# Minibinder design against a Hypericibacter TIM barrel protein

The target is a xylose isomerase-like TIM barrel domain-containing protein from Hypericibacter, possibly just one domain of it.

Target sequence: MRNNDPRSRCIAILPDALVNGHLLAPGDPRREPLLRAFALLDDAGFGIVQLPPNDLSVERARASLDFALDQVADYLKHGYRILQVEMGAPPAWRSYLRQEIRRPAVAGIESFQLRADEAGLQAFAERLAAIRRAAGPSSASAVG

Starting binder: MRYDIELQPIQEFEDDGRERTLRLARVRRRDNPLVFYFFIQRAGDLTDEQIRARARRRAERLDA

Modelled complex:
Amino acid sequence: MRNNDPRSRCIAILPDALVNGHLLAPGDPRREPLLRAFALLDDAGFGIVQLPPNDLSVERARASLDFALDQVADYLKHGYRILQVEMGAPPAWRSYLRQEIRRPAVAGIESFQLRADEAGLQAFAERLAAIRRAAGPSSASAVG
Amino acid sequence: MRYDIELQPIQEFEDDGRERTLRLARVRRRDNPLVFYFFIQRAGDLTDEQIRARARRRAERLDA
Repeated sequence: MRNNDPRSRCIAILPDALVNGHLLAPGDPRREPLLRAFALLDDAGFGIVQLPPNDLSVERARASLDFALDQVADYLKHGYRILQVEMGAPPAWRSYLRQEIRRPAVAGIESFQLRADEAGLQAFAERLAAIRRAAGPSSASAVG
Repeated sequence: MRYDIELQPIQEFEDDGRERTLRLARVRRRDNPLVFYFFIQRAGDLTDEQIRARARRRAERLDA
């Protein structure tokens, strides 16, 4: 159970638009770039999570989000690298976080604006590789 | 460690003239509210049991 190598702990938080890409019908032009983004995340060894639904008007959804954010904060505390992937506007939960005392505890979440085209996927691959290098062996931490 | 692993249908797509496959494994640890997703490449050559084993190992690496 205990992680013997915290430097391999990389997690991406995905927006609904990206997660739902796997539900697009074959032939939808958006599908292949989004599936390629998934392949890039897998190649880089990222764990992938999705936060609760974006309908934050429902009290139960807000409670689930708070609980999920507490878990994210705990991962950050233990040295995990966490990347929020964004496609277009920031997720609504970022505005929600401004109201919460836990905001400092999740301040370490990094962000990347993903474009689902060749240049965007290339930039994404480069960002993932950079995060992996920074999260690598203890010698990698000396780089910073 | 106990994980609930749900596999989704295999996704096939074309990348630069090459056919590729991915399979989404949805992984939940019993006391963790976060749901993890692992996309297992080249899933067309793997049995469900092999895909579950890969997803479990990925989850164990993250939780270790």

Every structure and every conclusion about binding here is computed, not measured.

## Step 1: E14D, L34F, V35L

The binder's Glu14, in strand 2, grazes target Glu32. In strand 4, Leu34 rests against target Leu51, Ala68 and Gln71, and Val35 brushes target Ile48, Val49 and Gln50. The variant's predicted grip on the target is far looser than before. It cannot be placed reliably, so there are no new contacts to explain the loss. The starting design remains the baseline.

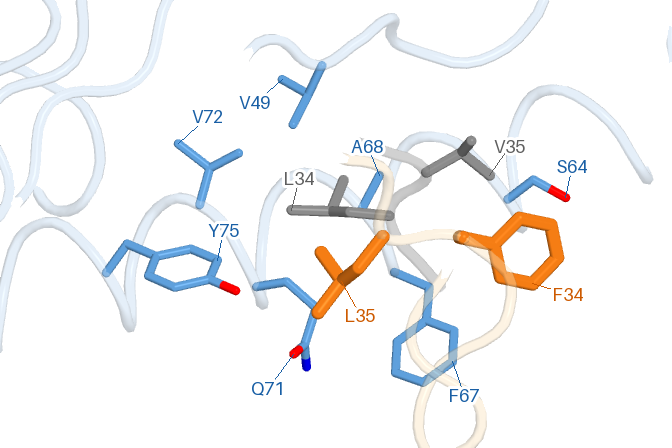
L34F and V35L overlaid on the earlier pose near target Val49, Ala68 and Gln71, with old side chains gray, new ones orange and target residues blue. In every panel, a dashed line is a polar contact in that particular model; the text follows the consensus of the predictions, so the two can differ.

## Step 2: F38N

The binder's Phe38, in strand 4, has no lasting contact with the target. With F38N, predicted binding weakens sharply, and no dependable pose emerges. The ring may support the binder's own fold, a job that a small polar asparagine would do poorly. The edit is dropped.

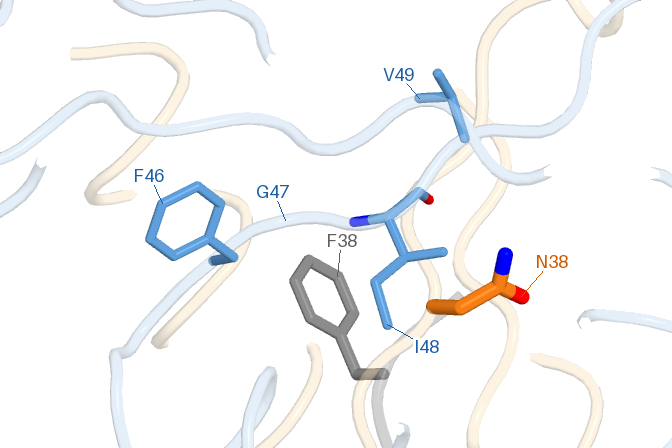
F38N overlaid on the earlier pose, beside target Phe46, Gly47, Ile48 and Val49.

## Step 3: L34M

The binder's Leu34 sits against target Leu51, Ala68 and Gln71. The L34M variant's affinity is estimated to be close to that of the baseline. Methionine keeps Ala68 and Gln71 and trades Leu51 for Val49, while binder Gln11 loses its hydrogen bond to the backbone of target His22. One flexible hydrophobic side chain seems to serve about as well as another here. Leu34 stays.

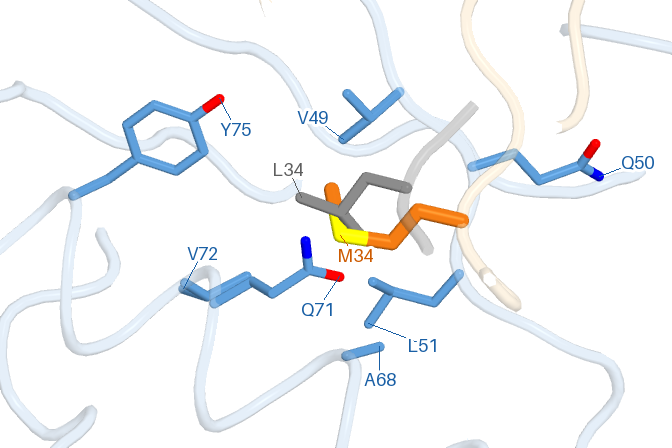
L34M among target Val49, Leu51, Ala68 and Gln71.

## Step 4: E12T, F13Y, L62I

In binder strand 2, Glu12 hydrogen-bonds through its backbone to target Arg31, and Phe13 lies against target Glu32, Leu35 and Arg36. Leu62, in the binder's helix, only skims target Arg9, Ile11, Gly47 and Tyr80. Provided these edits are present, the binder's hold is expected to tighten greatly.

Thr12 keeps the backbone bond, and Tyr13 retains Glu32 and Leu35. Ile62 settles against Gly47 and makes a backbone hydrogen bond to Tyr80. Binder Asn32, Leu34 and Phe36 gain contacts with target Gln71, Val49 and Gly47 respectively, though binder Leu24 leaves target His22. A better-seated helix end may help, as may threonine's preference for strands, but no edit is isolated. All three enter the baseline.

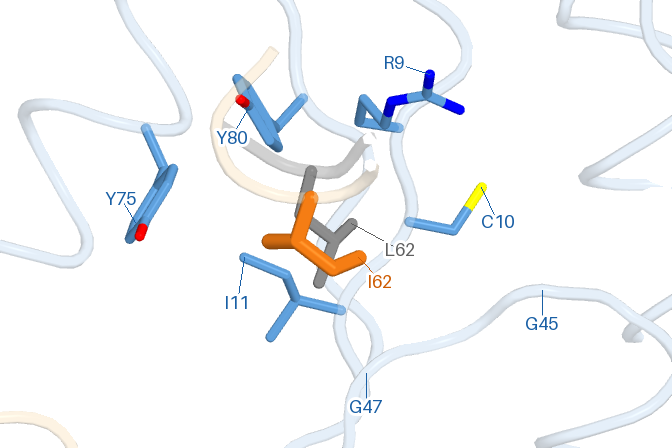
L62I near target Arg9, Ile11, Gly47 and Tyr80.

## Step 5: D15E

The binder's Asp15, in strand 2, lies against target Arg36 and forms a salt bridge with it. The predicted call on D15E is that it reduces binding. Glu15 holds no consistent contact, and binder Phe36 comes away from target Ile11 and Gly47. The charge is unchanged, so the extra methylene probably puts the carboxylate out of position. Asp15 stays.

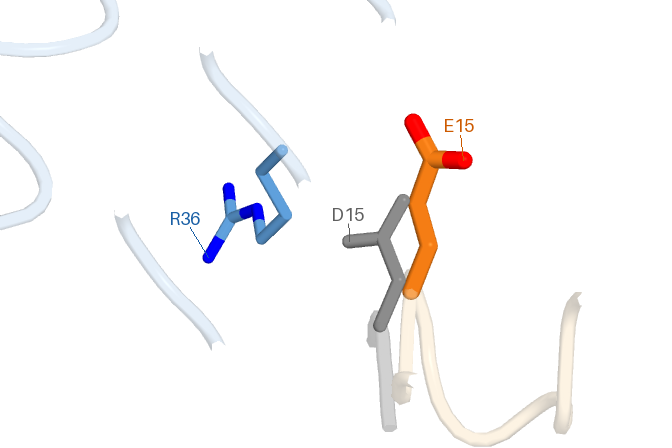
D15E and target Arg36.

## Step 6: L34F, Y37Q

Binder Leu34 now touches target Val49, Ala68, Gln71, Val72 and Tyr75. Binder Tyr37 pairs backbone to backbone with target Ile48, hydrogen-bonds to Gln50, and lies against both of them and Val19. Bearing these substitutions, the binder is predicted to bind much less strongly.

Phe34 gains Phe67 but gives up Val72 and Tyr75. Gln37 keeps the hydrogen bonds but loses Val19. Binder Asn32 and Pro33 both leave target Gln71, and Asn32 loses its bond to Tyr75. In this setting, the larger ring may disturb the neighboring residues. Neither edit is kept.

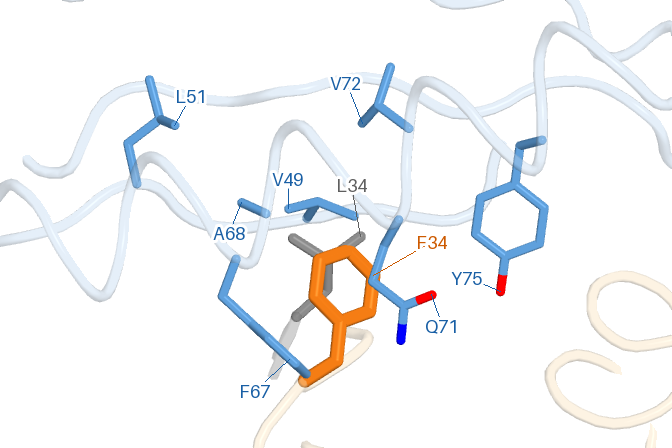
L34F among target Val49, Phe67, Gln71, Val72 and Tyr75.

## Step 7: E14R, R58K

Binder Glu14 makes only glancing contact with target Glu32, and Arg58, in the binder's helix, forms a salt bridge with target Asp42. The variant's modelled grip is tighter than before.

Arg14 makes a backbone hydrogen bond to Glu32, Lys58 preserves the salt bridge, and binder Arg61 gains a backbone pairing with target Ser8. Removing a negative charge near Glu32 could be favorable, though the two edits cannot be separated. Both are carried forward.

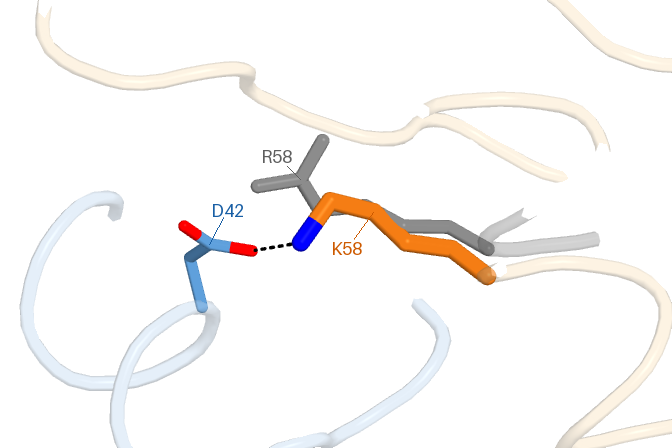
R58K and target Asp42.

## Step 8: F36L

The binder's Phe36, in strand 4, presses against target Ile11, Gly47, Val49 and Tyr75. With F36L, predicted binding improves.

Leu36 merely brushes Ile48 and Val49. Binder Ala64 gains a backbone hydrogen bond to target Arg9, while binder Asn32 and Leu34 lose target Gln71 and Val72 respectively. These contacts do not readily explain the gain, though a smaller side chain may relieve crowding. F36L joins the baseline.

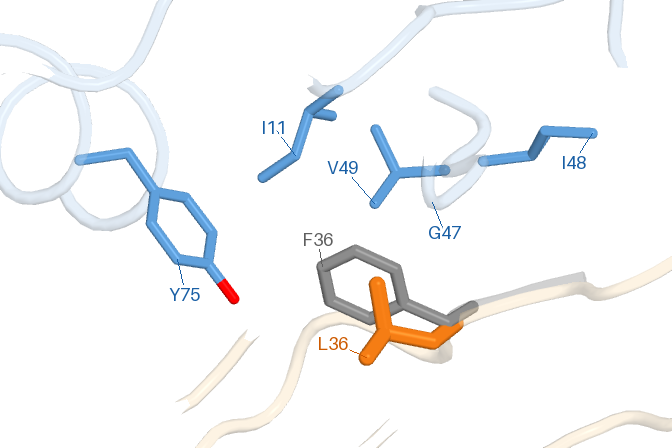
F36L near target Ile11, Gly47, Ile48, Val49 and Tyr75.

## Step 9: Q11E, L36E, A64L

Binder Gln11, in strand 2, hydrogen-bonds to target Arg31, and Leu36 lightly meets target Ile48 and Val49. The binder's C-terminal Ala64 touches target Arg7 and bonds through its backbone to Arg9. The variant's affinity is estimated to be far below that of the baseline.

The pose shifts. Glu11 forms a salt bridge with Arg31, Glu36 pairs with the backbone of target Gln50, and Leu64 moves to target Asp74 and Tyr75. Binder Arg29 and Asn32 lose their hydrogen bonds to Tyr75. A carboxylate in the largely nonpolar surroundings of position 36 is one plausible cost. The edits are dropped.

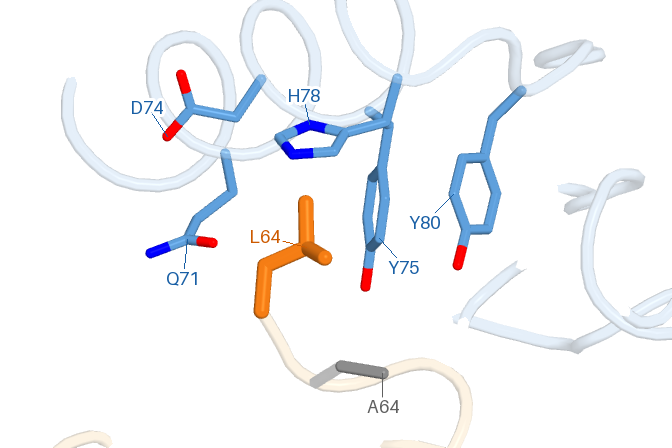
A64L near target Asp74 and Tyr75, with the old binder overlaid on the new pose.

## Step 10: Q8H, L34F

Binder Gln8 sits in a loop without a persistent target contact, and Leu34 meets target Val49, Ala68 and Gln71. With these edits present, the binder's hold is expected to stay about the same.

His8 is similarly unengaged, and Phe34 lies against Phe67 and Gln71. Binder Val35 gains a backbone bond to target Gln71 and Leu36 reaches target Tyr75, but binder Arg29 and Asn32 lose their bonds to that tyrosine. Gains and losses appear to cancel, and the baseline stands.

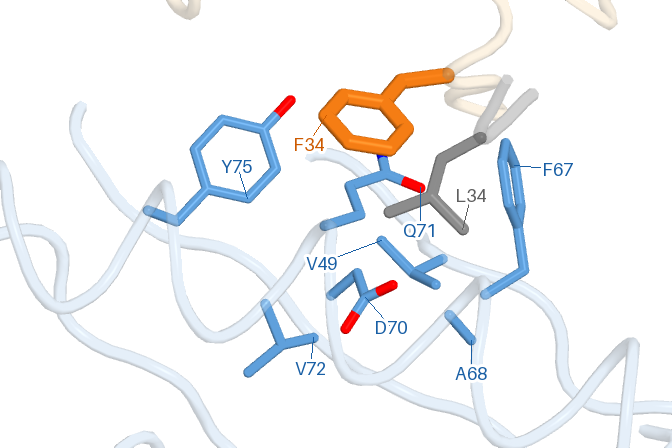
L34F near target Val49, Phe67, Ala68 and Gln71.

## Step 11: P33G, V35P, Q41T

In binder strand 4, Pro33 rests on target Phe67 and Gln71, and Val35 skims target Ile48 and Val49. Binder Gln41 hydrogen-bonds to target Asp42, Asp43 and the backbone of Ala39. The prediction is that these edits greatly reduce binding.

Gly33 and Pro35 make only faint contact. Thr41 still bonds to Asp42 but loses the bonds to Asp43 and Ala39. Threonine may be too short to span that site, and proline, which lacks a backbone NH, may also distort the strand. None is kept.

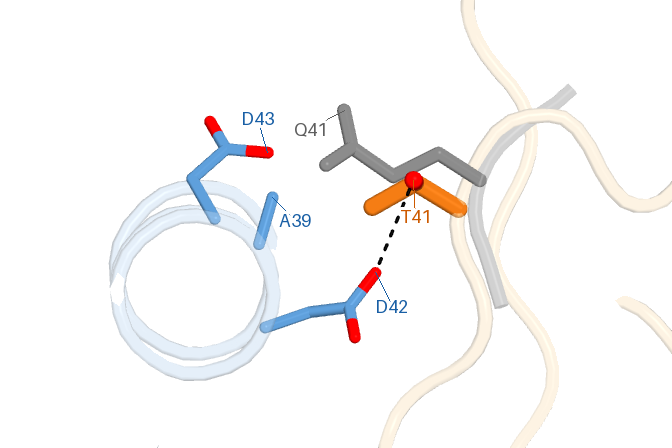
Q41T beside target Ala39, Asp42 and Asp43.

## Step 12: L34F, Q41T

Binder Leu34 contacts target Val49, Ala68 and Gln71, while binder Gln41 links target Ala39, Asp42 and Asp43. Bearing both substitutions, the binder is modelled as binding far less strongly.

Phe34 keeps leucine's partners, but Thr41 again lacks the bonds to Ala39 and Asp43, and binder Asn32 loses its bond to target Tyr75. L34F is tolerated on this same baseline in step 10, so Q41T is the likelier cause, although it is not tested alone. The baseline is unchanged.

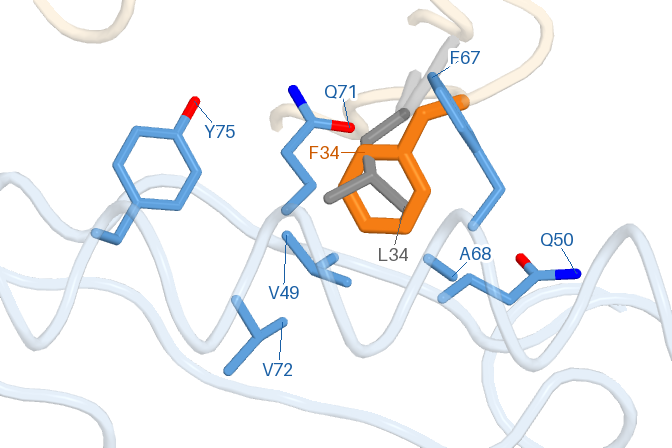
L34F among target Val49, Ala68 and Gln71.

## Step 13: R14H, R29W, I62V

Binder Arg14 has a backbone bond to target Glu32, and Arg29, in strand 3, hydrogen-bonds to target Tyr75. Binder Ile62 nestles against target Ser8, Ile11 and Gly47, with a backbone bond to Tyr80. The variant's computed grip is much looser than before.

His14 just grazes Glu32 and Arg36, Trp29 finds no regular partner, and Val62 only brushes Tyr75. Binder Arg61 also loses its pairing with target Ser8. Valine may be too small to seat the helix end, but all three positions lose interactions. The edits are discarded.

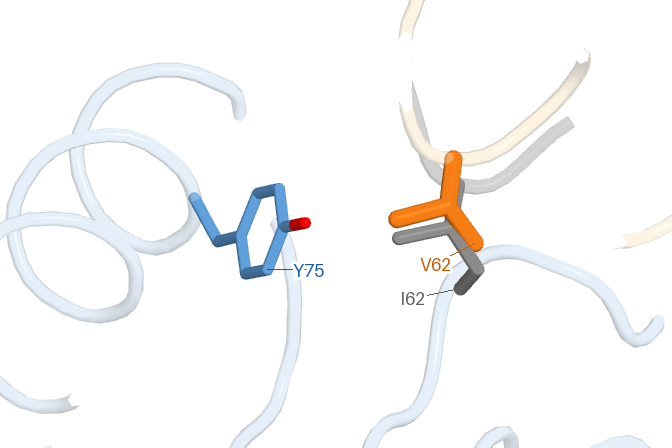
I62V and target Tyr75, with the old binder overlaid on the new pose.

## Step 14: P33G, L34F, Y37Q

Binder Pro33 touches target Phe67 and Gln71, and Leu34 touches target Val49, Ala68 and Gln71. Binder Tyr37 contacts target Val19 and bonds to Ile48 and Gln50. With these edits, predicted binding improves.

Gly33 has little contact, while Phe34 fits among Val49, Phe67, Gln71 and Tyr75. Gln37 preserves the backbone pairing with Ile48 and the bond to Gln50. Binder Arg26 also bonds to target Gln50, and binder Asn32 reaches target Phe67.

L34F and Y37Q fare poorly together in step 6. Glycine's flexibility, or the room left by F36L, may now let the ring settle, but the baseline also differs at positions 14 and 58, so this remains an inference. All three edits are carried forward.

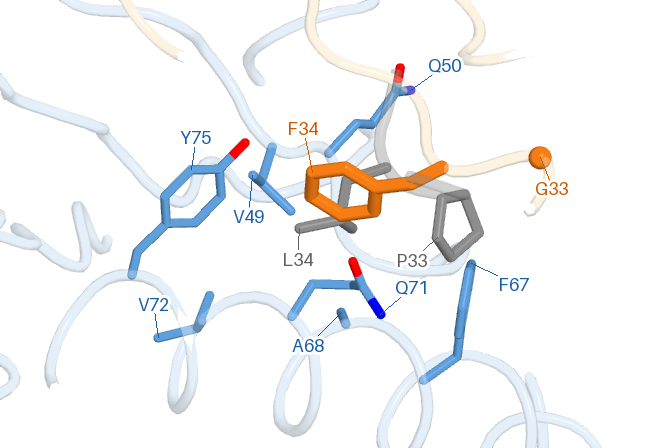
L34F and P33G near target Val49, Phe67, Gln71 and Tyr75.

## Step 15: R14T, R61A, I62L

Binder Arg14 bonds through its backbone to target Glu32. In the binder's helix, Arg61 lies against target Arg7, and Ile62 meets target Ile11 and Tyr75 with a backbone bond to Tyr80. The variant's affinity is estimated to be near that of the baseline.

Thr14 keeps the backbone bond, suggesting that a positive charge is not essential there. Ala61 makes little contact, while Leu62 touches Ser8, Ile11 and Tyr80 and keeps the Tyr80 bond. Leucine appears adequate in this setting, so step 4's gain need not come from L62I. The baseline stays.

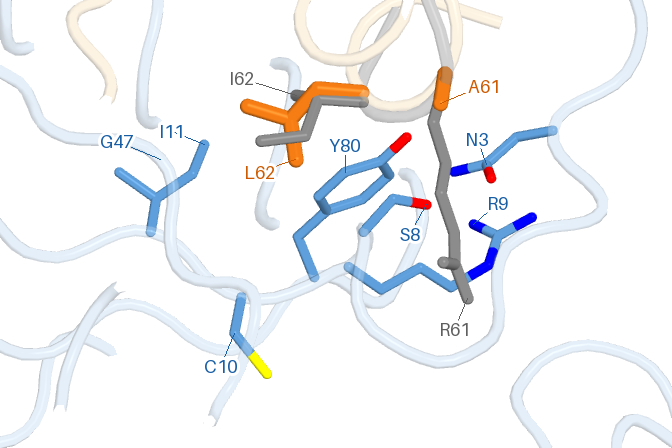
I62L and R61A near target Ser8, Ile11 and Tyr80.

## Step 16: F39Q, R61E

Binder Phe39, in strand 4, sits among target His22, Phe38 and Ile48, and binder Arg61 touches target Arg7. With these edits present, the binder's hold is expected to loosen greatly.

Gln39 retains only target Phe38, and Glu61 lies close to the like charge of target Asp5. Binder Phe34 also loses target Val49. Poorer hydrophobic packing and charge repulsion could both contribute. Neither edit is kept.

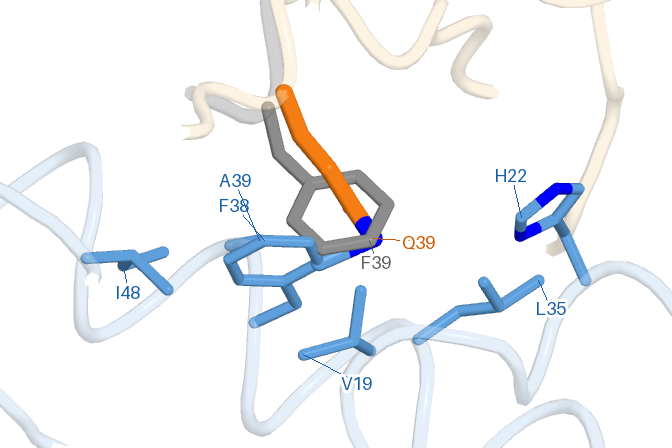
F39Q among target His22, Phe38 and Ile48.

## Step 17: Y13S, F38P, F39M

Binder Tyr13 lies along target Leu35 and Arg36. The binder's Phe38 now touches target Gly47, and its Phe39 contacts target His22, Phe38 and Ile48. The predicted call is a large reduction in binding.

No trustworthy pose is found. Removing these aromatic rings while putting proline into strand 4 could undermine both the interface and the fold. The edits are dropped.

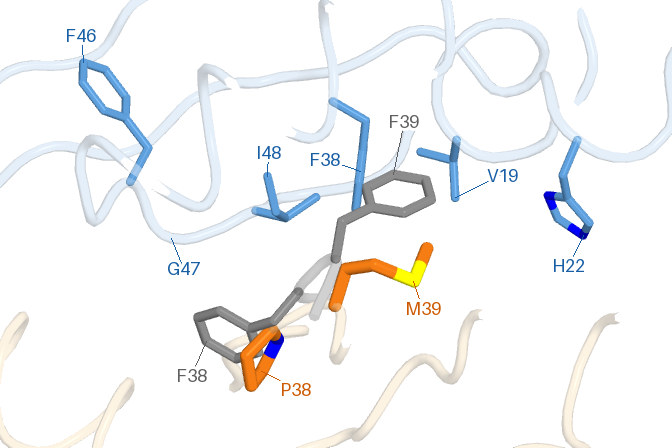
F39M and F38P near target His22, Phe38, Gly47 and Ile48.

## Step 18: R61A

The binder's Arg61 rests against target Arg7. Bearing R61A, the binder is predicted to bind with about the same strength. Ala61 makes a backbone hydrogen bond to target Ser8 instead. The arginine side chain thus seems dispensable, so step 16's loss more likely reflects the added negative charge, F39Q, or both. The baseline keeps Arg61.

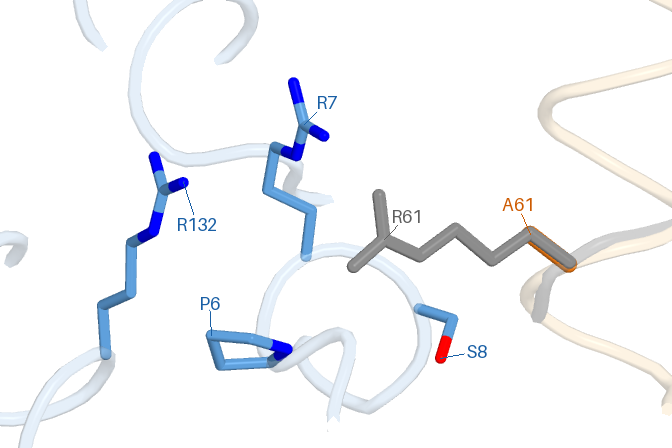
R61A beside target Pro6, Arg7 and Ser8.

## Step 19: Q11H, T12L, V35S

Binder Gln11 lies against target His22 and Leu35 and hydrogen-bonds to Arg31 and the His22 backbone. Binder Thr12 has a backbone bond to target Arg31, and Val35 grazes target Ile48. The variant's predicted grip is far looser than before.

Its placement is too uncertain to read contacts from. Histidine may not reproduce glutamine's bonding geometry, and replacing the β-branched threonine and valine may weaken the strands. None is kept.

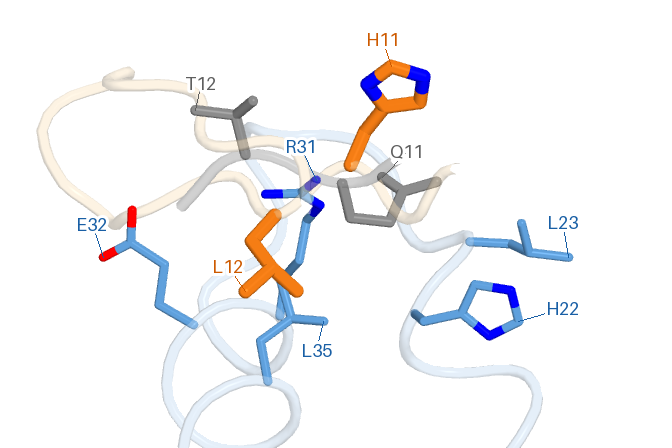
Q11H and T12L overlaid on the earlier pose, near target His22, Arg31 and Leu35.

## Final design

The best design is the one from step 14, carrying E12T, F13Y, E14R, P33G, L34F, F36L, Y37Q, R58K and L62I. It is predicted to bind far better than the starting binder, and its interface is modelled with confidence.

Final sequence: MRYDIELQPIQTYRDDGRERTLRLARVRRRDNGFVLQFFIQRAGDLTDEQIRARARRKAERIDA

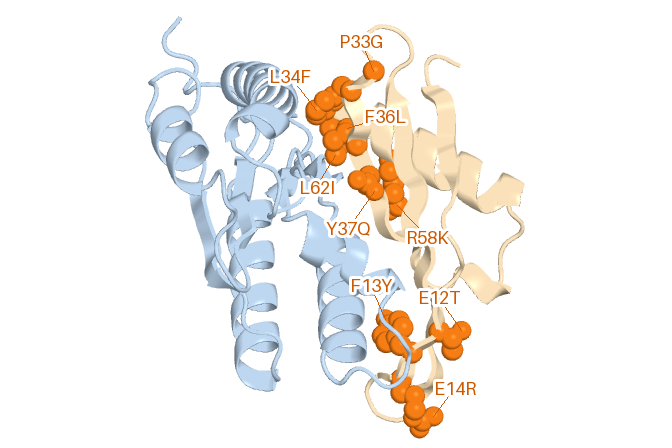
The final complex, with the target pale blue, the binder pale orange and side chains that differ from the start as orange spheres.

## What the predictions favor

The predictions favor an intact binder strand 4, with position 37 pairing with the backbone of target Ile48 and offering a hydrogen bond to Gln50. Binder position 34 suits a hydrophobic side chain near target Val49, Phe67 and Gln71, though phenylalanine's value depends on the accompanying residues. Leucine is preferred to phenylalanine at 36. The best design retains phenylalanine at 38 and 39, the latter against target His22, Phe38 and Ile48.

In binder strand 2, the models favor Gln11 bonding to target His22 and Arg31, an aromatic ring at 13 against target Leu35, and the short Asp15 paired with target Arg36. Target Asp42 and Asp43 suit the reach of binder Gln41, with a positive residue at binder position 58 bridging to Asp42. Isoleucine or leucine at binder position 62 fits near target Ile11 and Tyr80.

The clearest edits to avoid are F38N and D15E, each predicted to weaken binding on its own. Proline at binder positions 35 or 38, glutamate at 36 or 61, threonine at 41 and valine at 62 are also suspect, though they appear only in combinations.